# Fitting an antibody to a fibronectin type-III domain of Myomesin-3

The site on this fibronectin type-III domain of human Myomesin-3 posed a mixed chemical problem. A proline-rich loop offered nonpolar rings and exposed backbone, while the surface nearby carried hydroxyl groups and charges of both signs. An antibody Fv had to cover the first without leaving the second short of polar partners.

Target sequence: PPYDVRASEVRATSLVLQWEPPLYMGAGPVTGYHVSFQEEGSEQWKPVTPGPISGTHLRVSDLQPGKSYVFQVQAMNSAGLGQPSMPTDPVLLEDK

Starting Fv: VH: EVQLVESGGGLVKPGGSLKLSCAASGFTFSDHWMSWVRQTPEKRLEWVAMIREDEISKYYPDSVKGRFTISRDNAKNTLYLQMSSLRSEDTAMYYCARDRQGIGLAYWGQGTLVTVSS VL: DIQMTQSPASQSASLGESVTITCLASQTVHNFVAWYQQKPGKSPQLLIYAANYLADGVPSRFSGSGSGTKFSFKISSLQAEDFVSYYCQQQFTQRWTFGGGTKLEIK

Here is the predicted structure of the unmutated complex.
Amino acid sequence: PPYDVRASEVRATSLVLQWEPPLYMGAGPVTGYHVSFQEEGSEQWKPVTPGPISGTHLRVSDLQPGKSYVFQVQAMNSAGLGQPSMPTDPVLLEDK
Amino acid sequence: EVQLVESGGGLVKPGGSLKLSCAASGFTFSDHWMSWVRQTPEKRLEWVAMIREDEISKYYPDSVKGRFTISRDNAKNTLYLQMSSLRSEDTAMYYCARDRQGIGLAYWGQGTLVTVSS
Amino acid sequence: DIQMTQSPASQSASLGESVTITCLASQTVHNFVAWYQQKPGKSPQLLIYAANYLADGVPSRFSGSGSGTKFSFKISSLQAEDFVSYYCQQQFTQRWTFGGGTKLEIK
């Protein structure tokens, strides 16, 4: 799975998420990533974007200030979707 | 409220060119991916282009790759689609669409009609 | 490209009935499927995402289910405004594809 998933450039309604590609992807090279989020206290994972992305960073928007979010990333290849990363620690979006 | 307003459609001959625009308001345009989706006269929906917030990362299906170029101007809150080498099968209503993070294509404009005919 | 085969292409039903629309993907798309409603003369509107989550403001009579290659969309207790067109879409790959659509008509 991807690793070192981390947030930066945290703003009232957005942040930048970065990660490292998986160290091992048994079925072949990574062709993209799916990013999911969960509001702290919820057990429901929702997709961040309407489709896969090809890089290892993403600006996440439309978040609510004052809420904490947890993120995870799954790599995909020709065989399908891999195991999710370790979730991030909760990231608080501060209201201004 | 989120508003997306397309313009620039019209009648064009095969082999011709046309540039579509989409004016965006009601949200922070520079934070969002933007897409063009078309609907053919047969009511089929086809995704035709997507551009990330960075103004650089662009994606197309094979049916339009090399002929269409998506672009955006984040300072002007405007999305563009440059179409070249137009074919009759490109006749469609062209919609500008924005994702709702975690959901999909939640916001669509009203569309602009492109007719490619001799 | 992943083909989304939507059925039926048209369906007749009466007010208060329930209907189910199906999409089959040519390969697994996991749960990355969305469903849209389109009223005549209007742009599509998102109803369901990630196979079974309702978009904000969507009535609970709409529901979605499925994973992998087979997906279902159900409307319970049909209202007059529901007799319009519906589309599925896969979002698993970068090359998004839509189903062919289903037109729902009142008997």

Every structure and binding effect described here came from a prediction model, so each is a plausible estimate and none is a measurement.

Antibody residues carry the prefix H: (heavy) or L: (light), target residues have none, and numbering is sequential along each chain. A script chose the replacements, and each design was built on and compared with the best so far, called the template.

## 1. H:H32->W / H:Y59->F

The predicted effect of H:H32->W / H:Y59->F was negative. In the template, H:H32 of CDR-H1 had hydrogen-bonded to S61, and H:Y59 of CDR-H2 to S54. Phenylalanine lacks the tyrosine hydroxyl, and tryptophan is much bulkier than histidine, so both serine contacts were plausibly at risk. The model could not place this Fv reliably, leaving the cause unresolved.

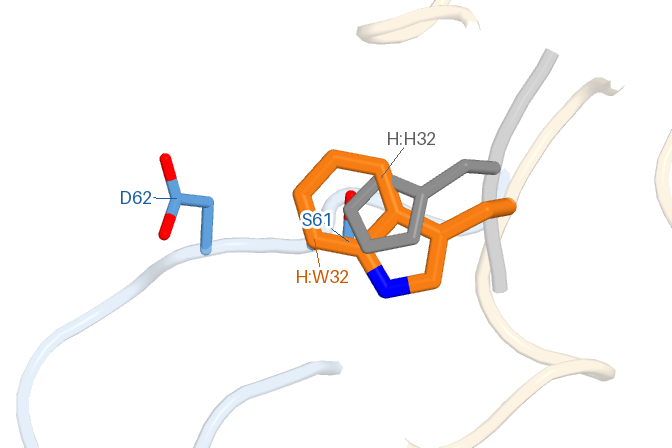
H:H32->W near S61 and D62, with the old side chain gray, the new one orange and target residues blue. In every panel, a dashed line is a polar contact in that particular model; a bond that most other predictions lack is treated as absent in the text.

## 2. H:E53->P

H:E53->P was disfavored by the calculation. The CDR-H2 glutamate had only grazed R59, and with proline no dependable binding geometry emerged. Proline removes both the negative charge and the backbone NH, and may also have distorted the loop.

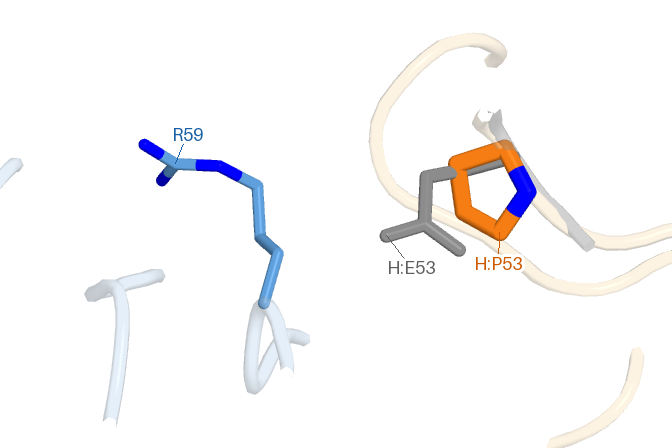
H:E53->P beside R59.

## 3. H:D99->H / H:I103->E

H:D99->H / H:I103->E was superior by the score and became the template. These CDR-H3 positions kept their roles: H:H99 lay against P50 as the aspartate had, and H:E103, like the isoleucine, merely brushed P47.

The contacts shifted elsewhere. H:D31 and H:E53 engaged R59, and H:R100 met D62, while the backbone hydrogen bond from H:G102 to V48 and some light-chain packing disappeared. The benefit may therefore have been indirect, and neither replacement could be credited alone.

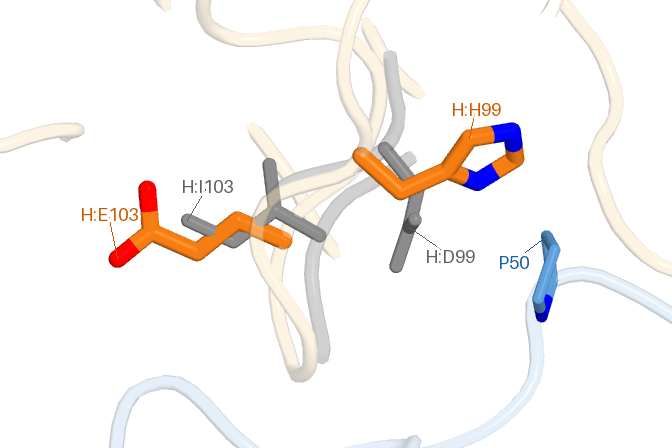
H:D99->H / H:I103->E with P50.

## 4. L:H30->W / L:Y53->F

L:H30->W / L:Y53->F was predicted to strengthen binding, and both replacements were carried forward. In CDR-L1, the histidine had rested on L81, whereas L:W30 covered M76 and G80. In CDR-L2, L:F53 gave up the tyrosine's hydrogen bond to Q44 but lay against both Q44 and K46.

Aromatic faces suit methionine, glycine and the methylene chain of lysine, so better nonpolar coverage was a reasonable explanation. H:G102 also recovered its backbone bond to V48, although it lost one to P47.

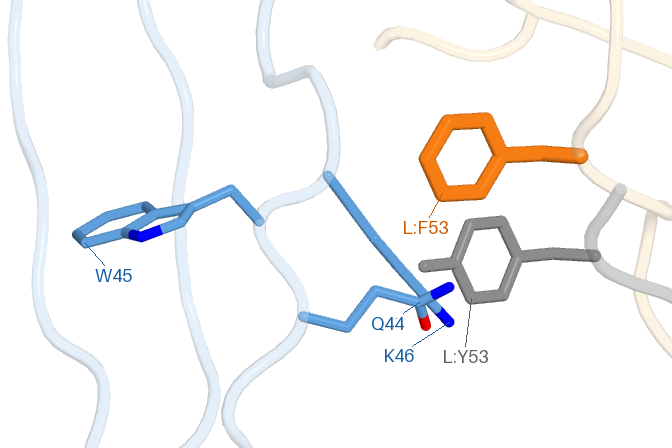
L:Y53->F alongside Q44, W45 and K46.

## 5. H:R98->W

H:R98->W left the prediction essentially unchanged, and the template stayed. The CDR-H3 arginine had formed a salt bridge with D62, while tryptophan found no lasting contact with the target. H:H32 gained a hydrogen bond to D62, which perhaps compensated. This salt bridge appeared dispensable in that setting.

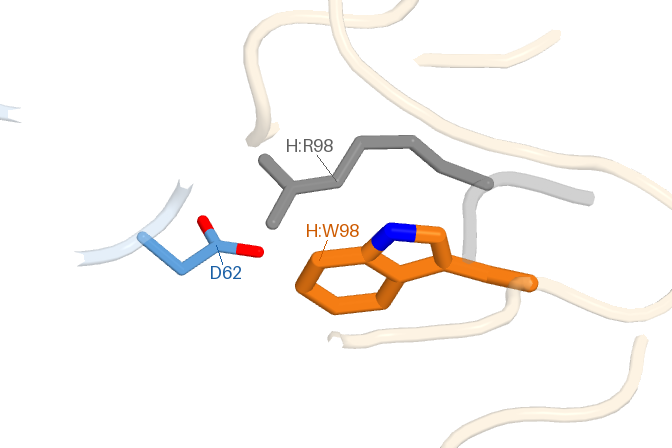
H:R98->W near D62.

## 6. H:R52->W / H:G102->A / L:Q91->R

The calculation favored H:R52->W / H:G102->A / L:Q91->R, making it the new template. In CDR-H2, H:W52 traded the arginine's hydrogen bond to the H57 backbone for packing against I53, a natural partner for an indole ring. H:A102 kept the backbone bond to V48 and added contact with P47 and T49. In CDR-L3, L:R91 sat against P50 as the glutamine had.

H:Q101 also gained hydrogen bonds to the backbone of S61 and D62, and L:W96 met P50. This comparison could not separate the three replacements.

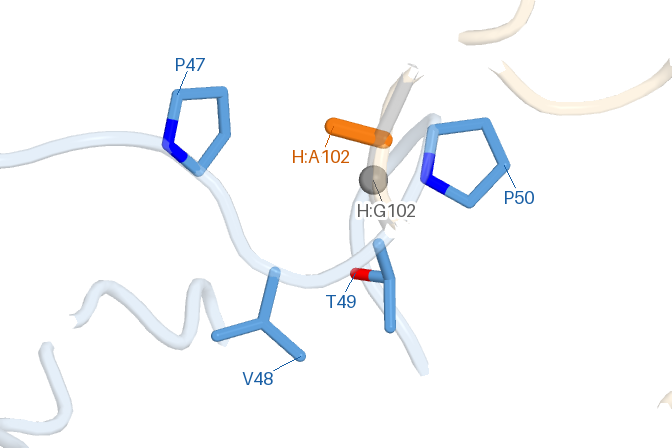
H:G102->A beside P47, V48, T49 and P50.

## 7. H:H32->Y / H:Q101->N

H:H32->Y / H:Q101->N was expected to hurt. H:Y32 lost the histidine's hydrogen bond to S61, instead leaning on S61 and D62 and bonding to the latter. The CDR-H3 glutamine had reached the backbone of both residues, but asparagine, one methylene shorter, bonded only to S61. H:D31 also lost its bond to S14. Reduced reach and a disturbed CDR-H1 were both possible causes.

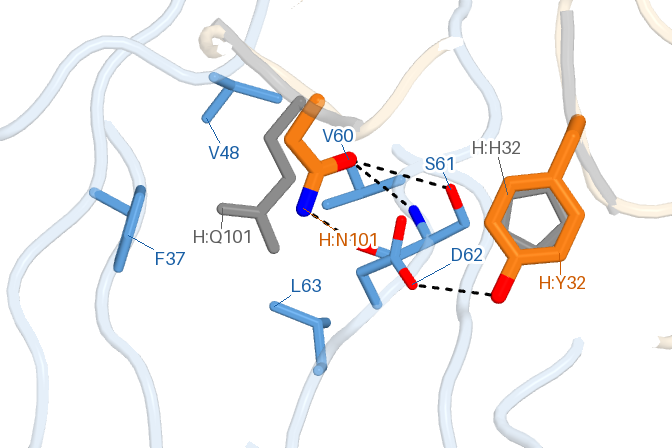
H:H32->Y / H:Q101->N with F37, V48 and V60 through L63.

## 8. H:D31->Y / H:R98->S / L:F32->Y

H:D31->Y / H:R98->S / L:F32->Y was far inferior by the score. H:Y31 touched S14, R59 and S61, but offered R11 only a hydrogen bond in place of the aspartate's salt bridge. H:S98 no longer held D62. In CDR-L1, L:Y32 gained a hydrogen bond to H34 and contact with P50, but left M76.

Two salt bridges had gone at once, along with the bond from H:H32 to S61, which probably outweighed the new contacts.

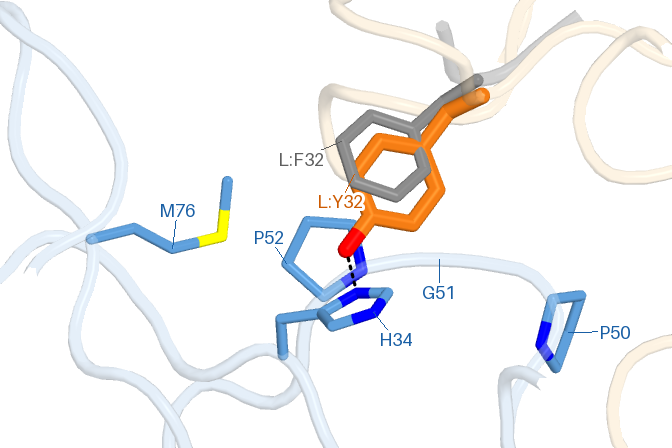
L:F32->Y among H34, P50, G51, P52 and M76.

## 9. H:E53->R

H:E53->R was predicted to weaken binding sharply. The glutamate had lain against R59, and arginine put a second positive charge there. H:D31 also lost its contacts with R11, S14 and R59. Repulsion likely unsettled this whole basic patch, and added light-chain packing on L81 did not make up for it.

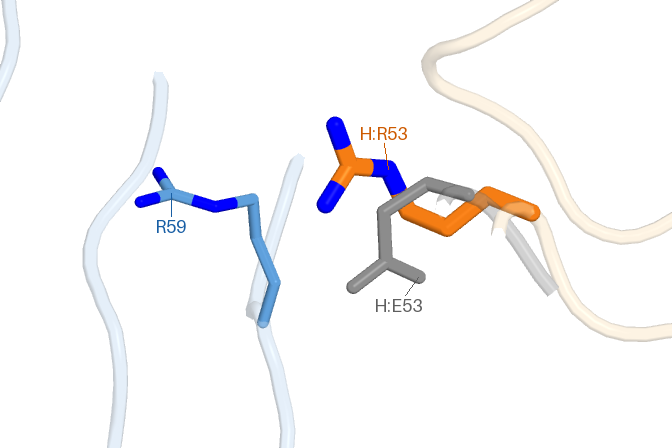
H:E53->R next to R59.

## 10. L:H30 site: L:W30->L

L:W30->L was about neutral in the calculation, so tryptophan was retained. The indole had spread over M76, A79 and G80, whereas leucine made only glancing contact with M76 and L81. That broad coverage apparently mattered less than its appearance suggested.

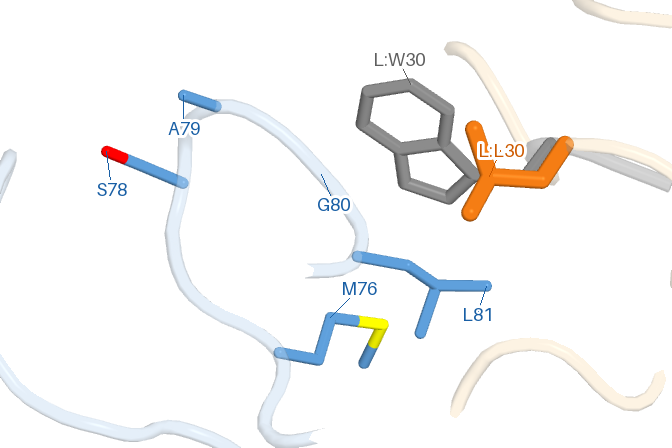
L:W30->L near M76 and S78 through L81.

## 11. H:H32->Y / H:R100->G / H:A102->S

The predicted effect of H:H32->Y / H:R100->G / H:A102->S was strongly negative. The original residues had contacted S61, D62 and the P47–T49 stretch, respectively, and the new complex was too uncertain to interpret. Glycine removed a positive side chain beside D62 and may have loosened CDR-H3, but either of the other replacements could have contributed.

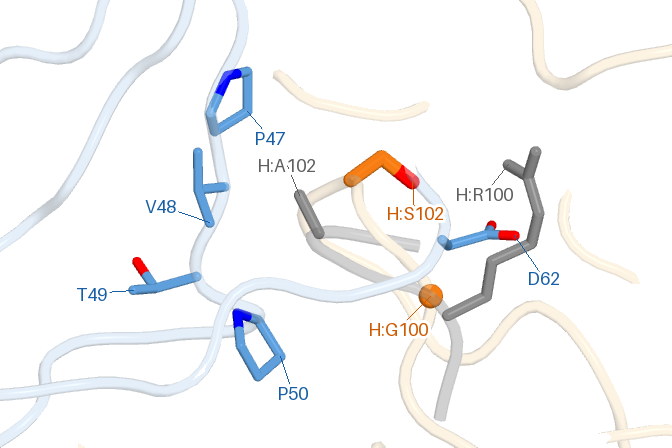
H:R100->G / H:A102->S with P47 through P50 and D62.

## 12. H:G104->Y

H:G104->Y was heavily disfavored. This CDR-H3 glycine had just skimmed P50, and with tyrosine the model found no trustworthy arrangement. There may have been no room for a ring, or the loop may have needed backbone angles that suit glycine.

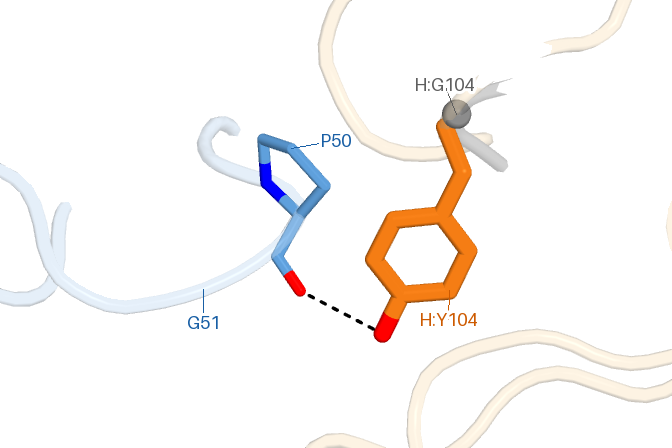
H:G104->Y near P50 and G51.

## 13. H:D31->N / H:H32->F

H:D31->N / H:H32->F was expected to hurt considerably. Neutral H:N31 lost the aspartate's contacts with R11, S14 and R59, making only a backbone hydrogen bond to S61. H:F32 rested on S61 and D62 but had no polar group to replace the histidine's bond. Asparagine nearly matches aspartate in size, which pointed to charge, although the accompanying replacement prevented a clean test.

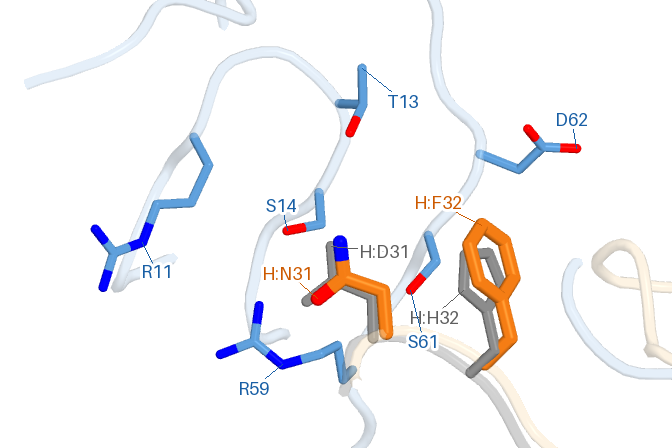
H:D31->N / H:H32->F with R11, T13, S14, R59, S61 and D62.

## 14. H:A102->G

H:A102->G was predicted to strengthen binding and became the template. Restoring glycine sacrificed the alanine's packing on P47 and T49, but the loop now made backbone hydrogen bonds to both P47 and V48. H:W52 additionally reached L58, and H:Q101 reached F37.

Removing the methyl group seemingly let the backbones pair more fully. The result also implied that design 6 owed its gain to one or both of its other replacements.

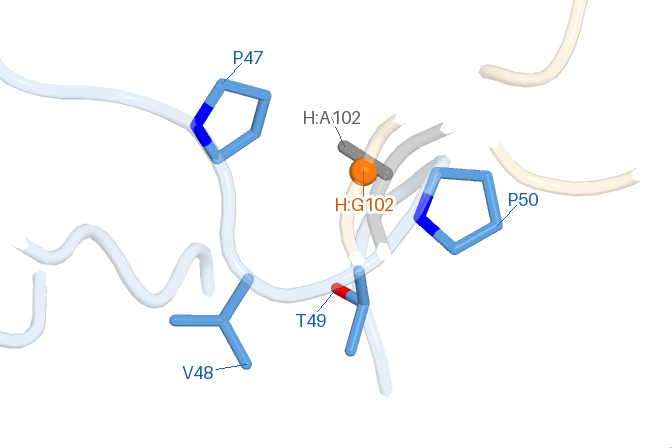
H:A102->G beside P47, V48, T49 and P50.

## 15. L:F32->D

L:F32->D was markedly inferior by the score. The phenylalanine had nestled among H34, G51, P52 and M76, and with aspartate the Fv could not be positioned with confidence. A small carboxylate was presumably unable to fill this largely nonpolar space, and costly to strip of water.

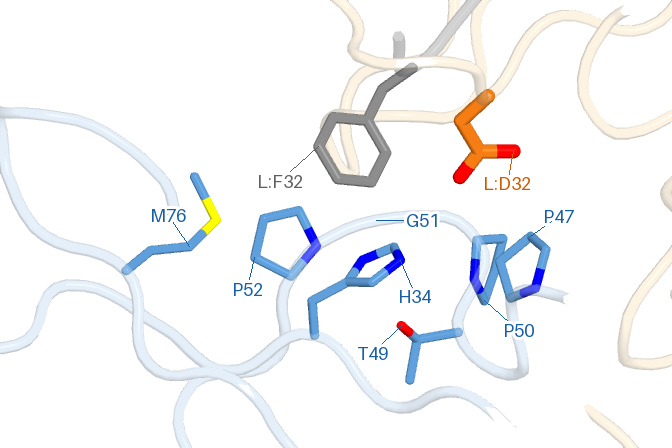
L:F32->D with H34, P47, T49 through P52 and M76.

## The resulting Fv and the site's preferences

Design 14 was the best overall, far superior to the start by the score and with a confidently modelled interface. It carried H:R52->W / H:D99->H / H:I103->E / L:H30->W / L:Y53->F / L:Q91->R.

Final Fv: VH: EVQLVESGGGLVKPGGSLKLSCAASGFTFSDHWMSWVRQTPEKRLEWVAMIWEDEISKYYPDSVKGRFTISRDNAKNTLYLQMSSLRSEDTAMYYCARHRQGEGLAYWGQGTLVTVSS VL: DIQMTQSPASQSASLGESVTITCLASQTVWNFVAWYQQKPGKSPQLLIYAANFLADGVPSRFSGSGSGTKFSFKISSLQAEDFVSYYCQQRFTQRWTFGGGTKLEIK

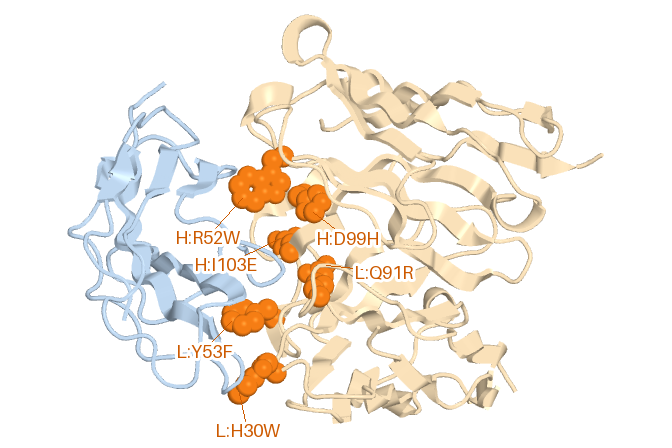
The final complex, with the target pale blue, the Fv pale orange and side chains that differ from the start as orange spheres.

On the polar side, the predictions favored acidic residues at H:D31 and H:E53, facing R11 and R59. They also favored keeping H:H32 bonded to S61 and the long amide of H:Q101 against the S61–D62 backbone, though neither position was tested alone. H:R98 and H:R100 paired with D62, and the former appeared replaceable.

Along the proline-rich loop, the calculations preferred glycine at H:G102, for backbone pairing, and at H:G104. Aromatic side chains carried much of the remaining interface: H:W33 and H:W52 around I53, L:F32 and L:F92 at P52 and M76, L:W96 at P50, L:Y49 at P47, and L:F53 at Q44 and K46. The L:W30 position tolerated leucine.

The changes to avoid, according to the predictions, were arginine or proline at H:E53, bulk at H:G104 and a carboxylate at L:F32. Every design that neutralized H:D31 or put a larger ring at H:H32 was also disfavored, always in combination with other replacements.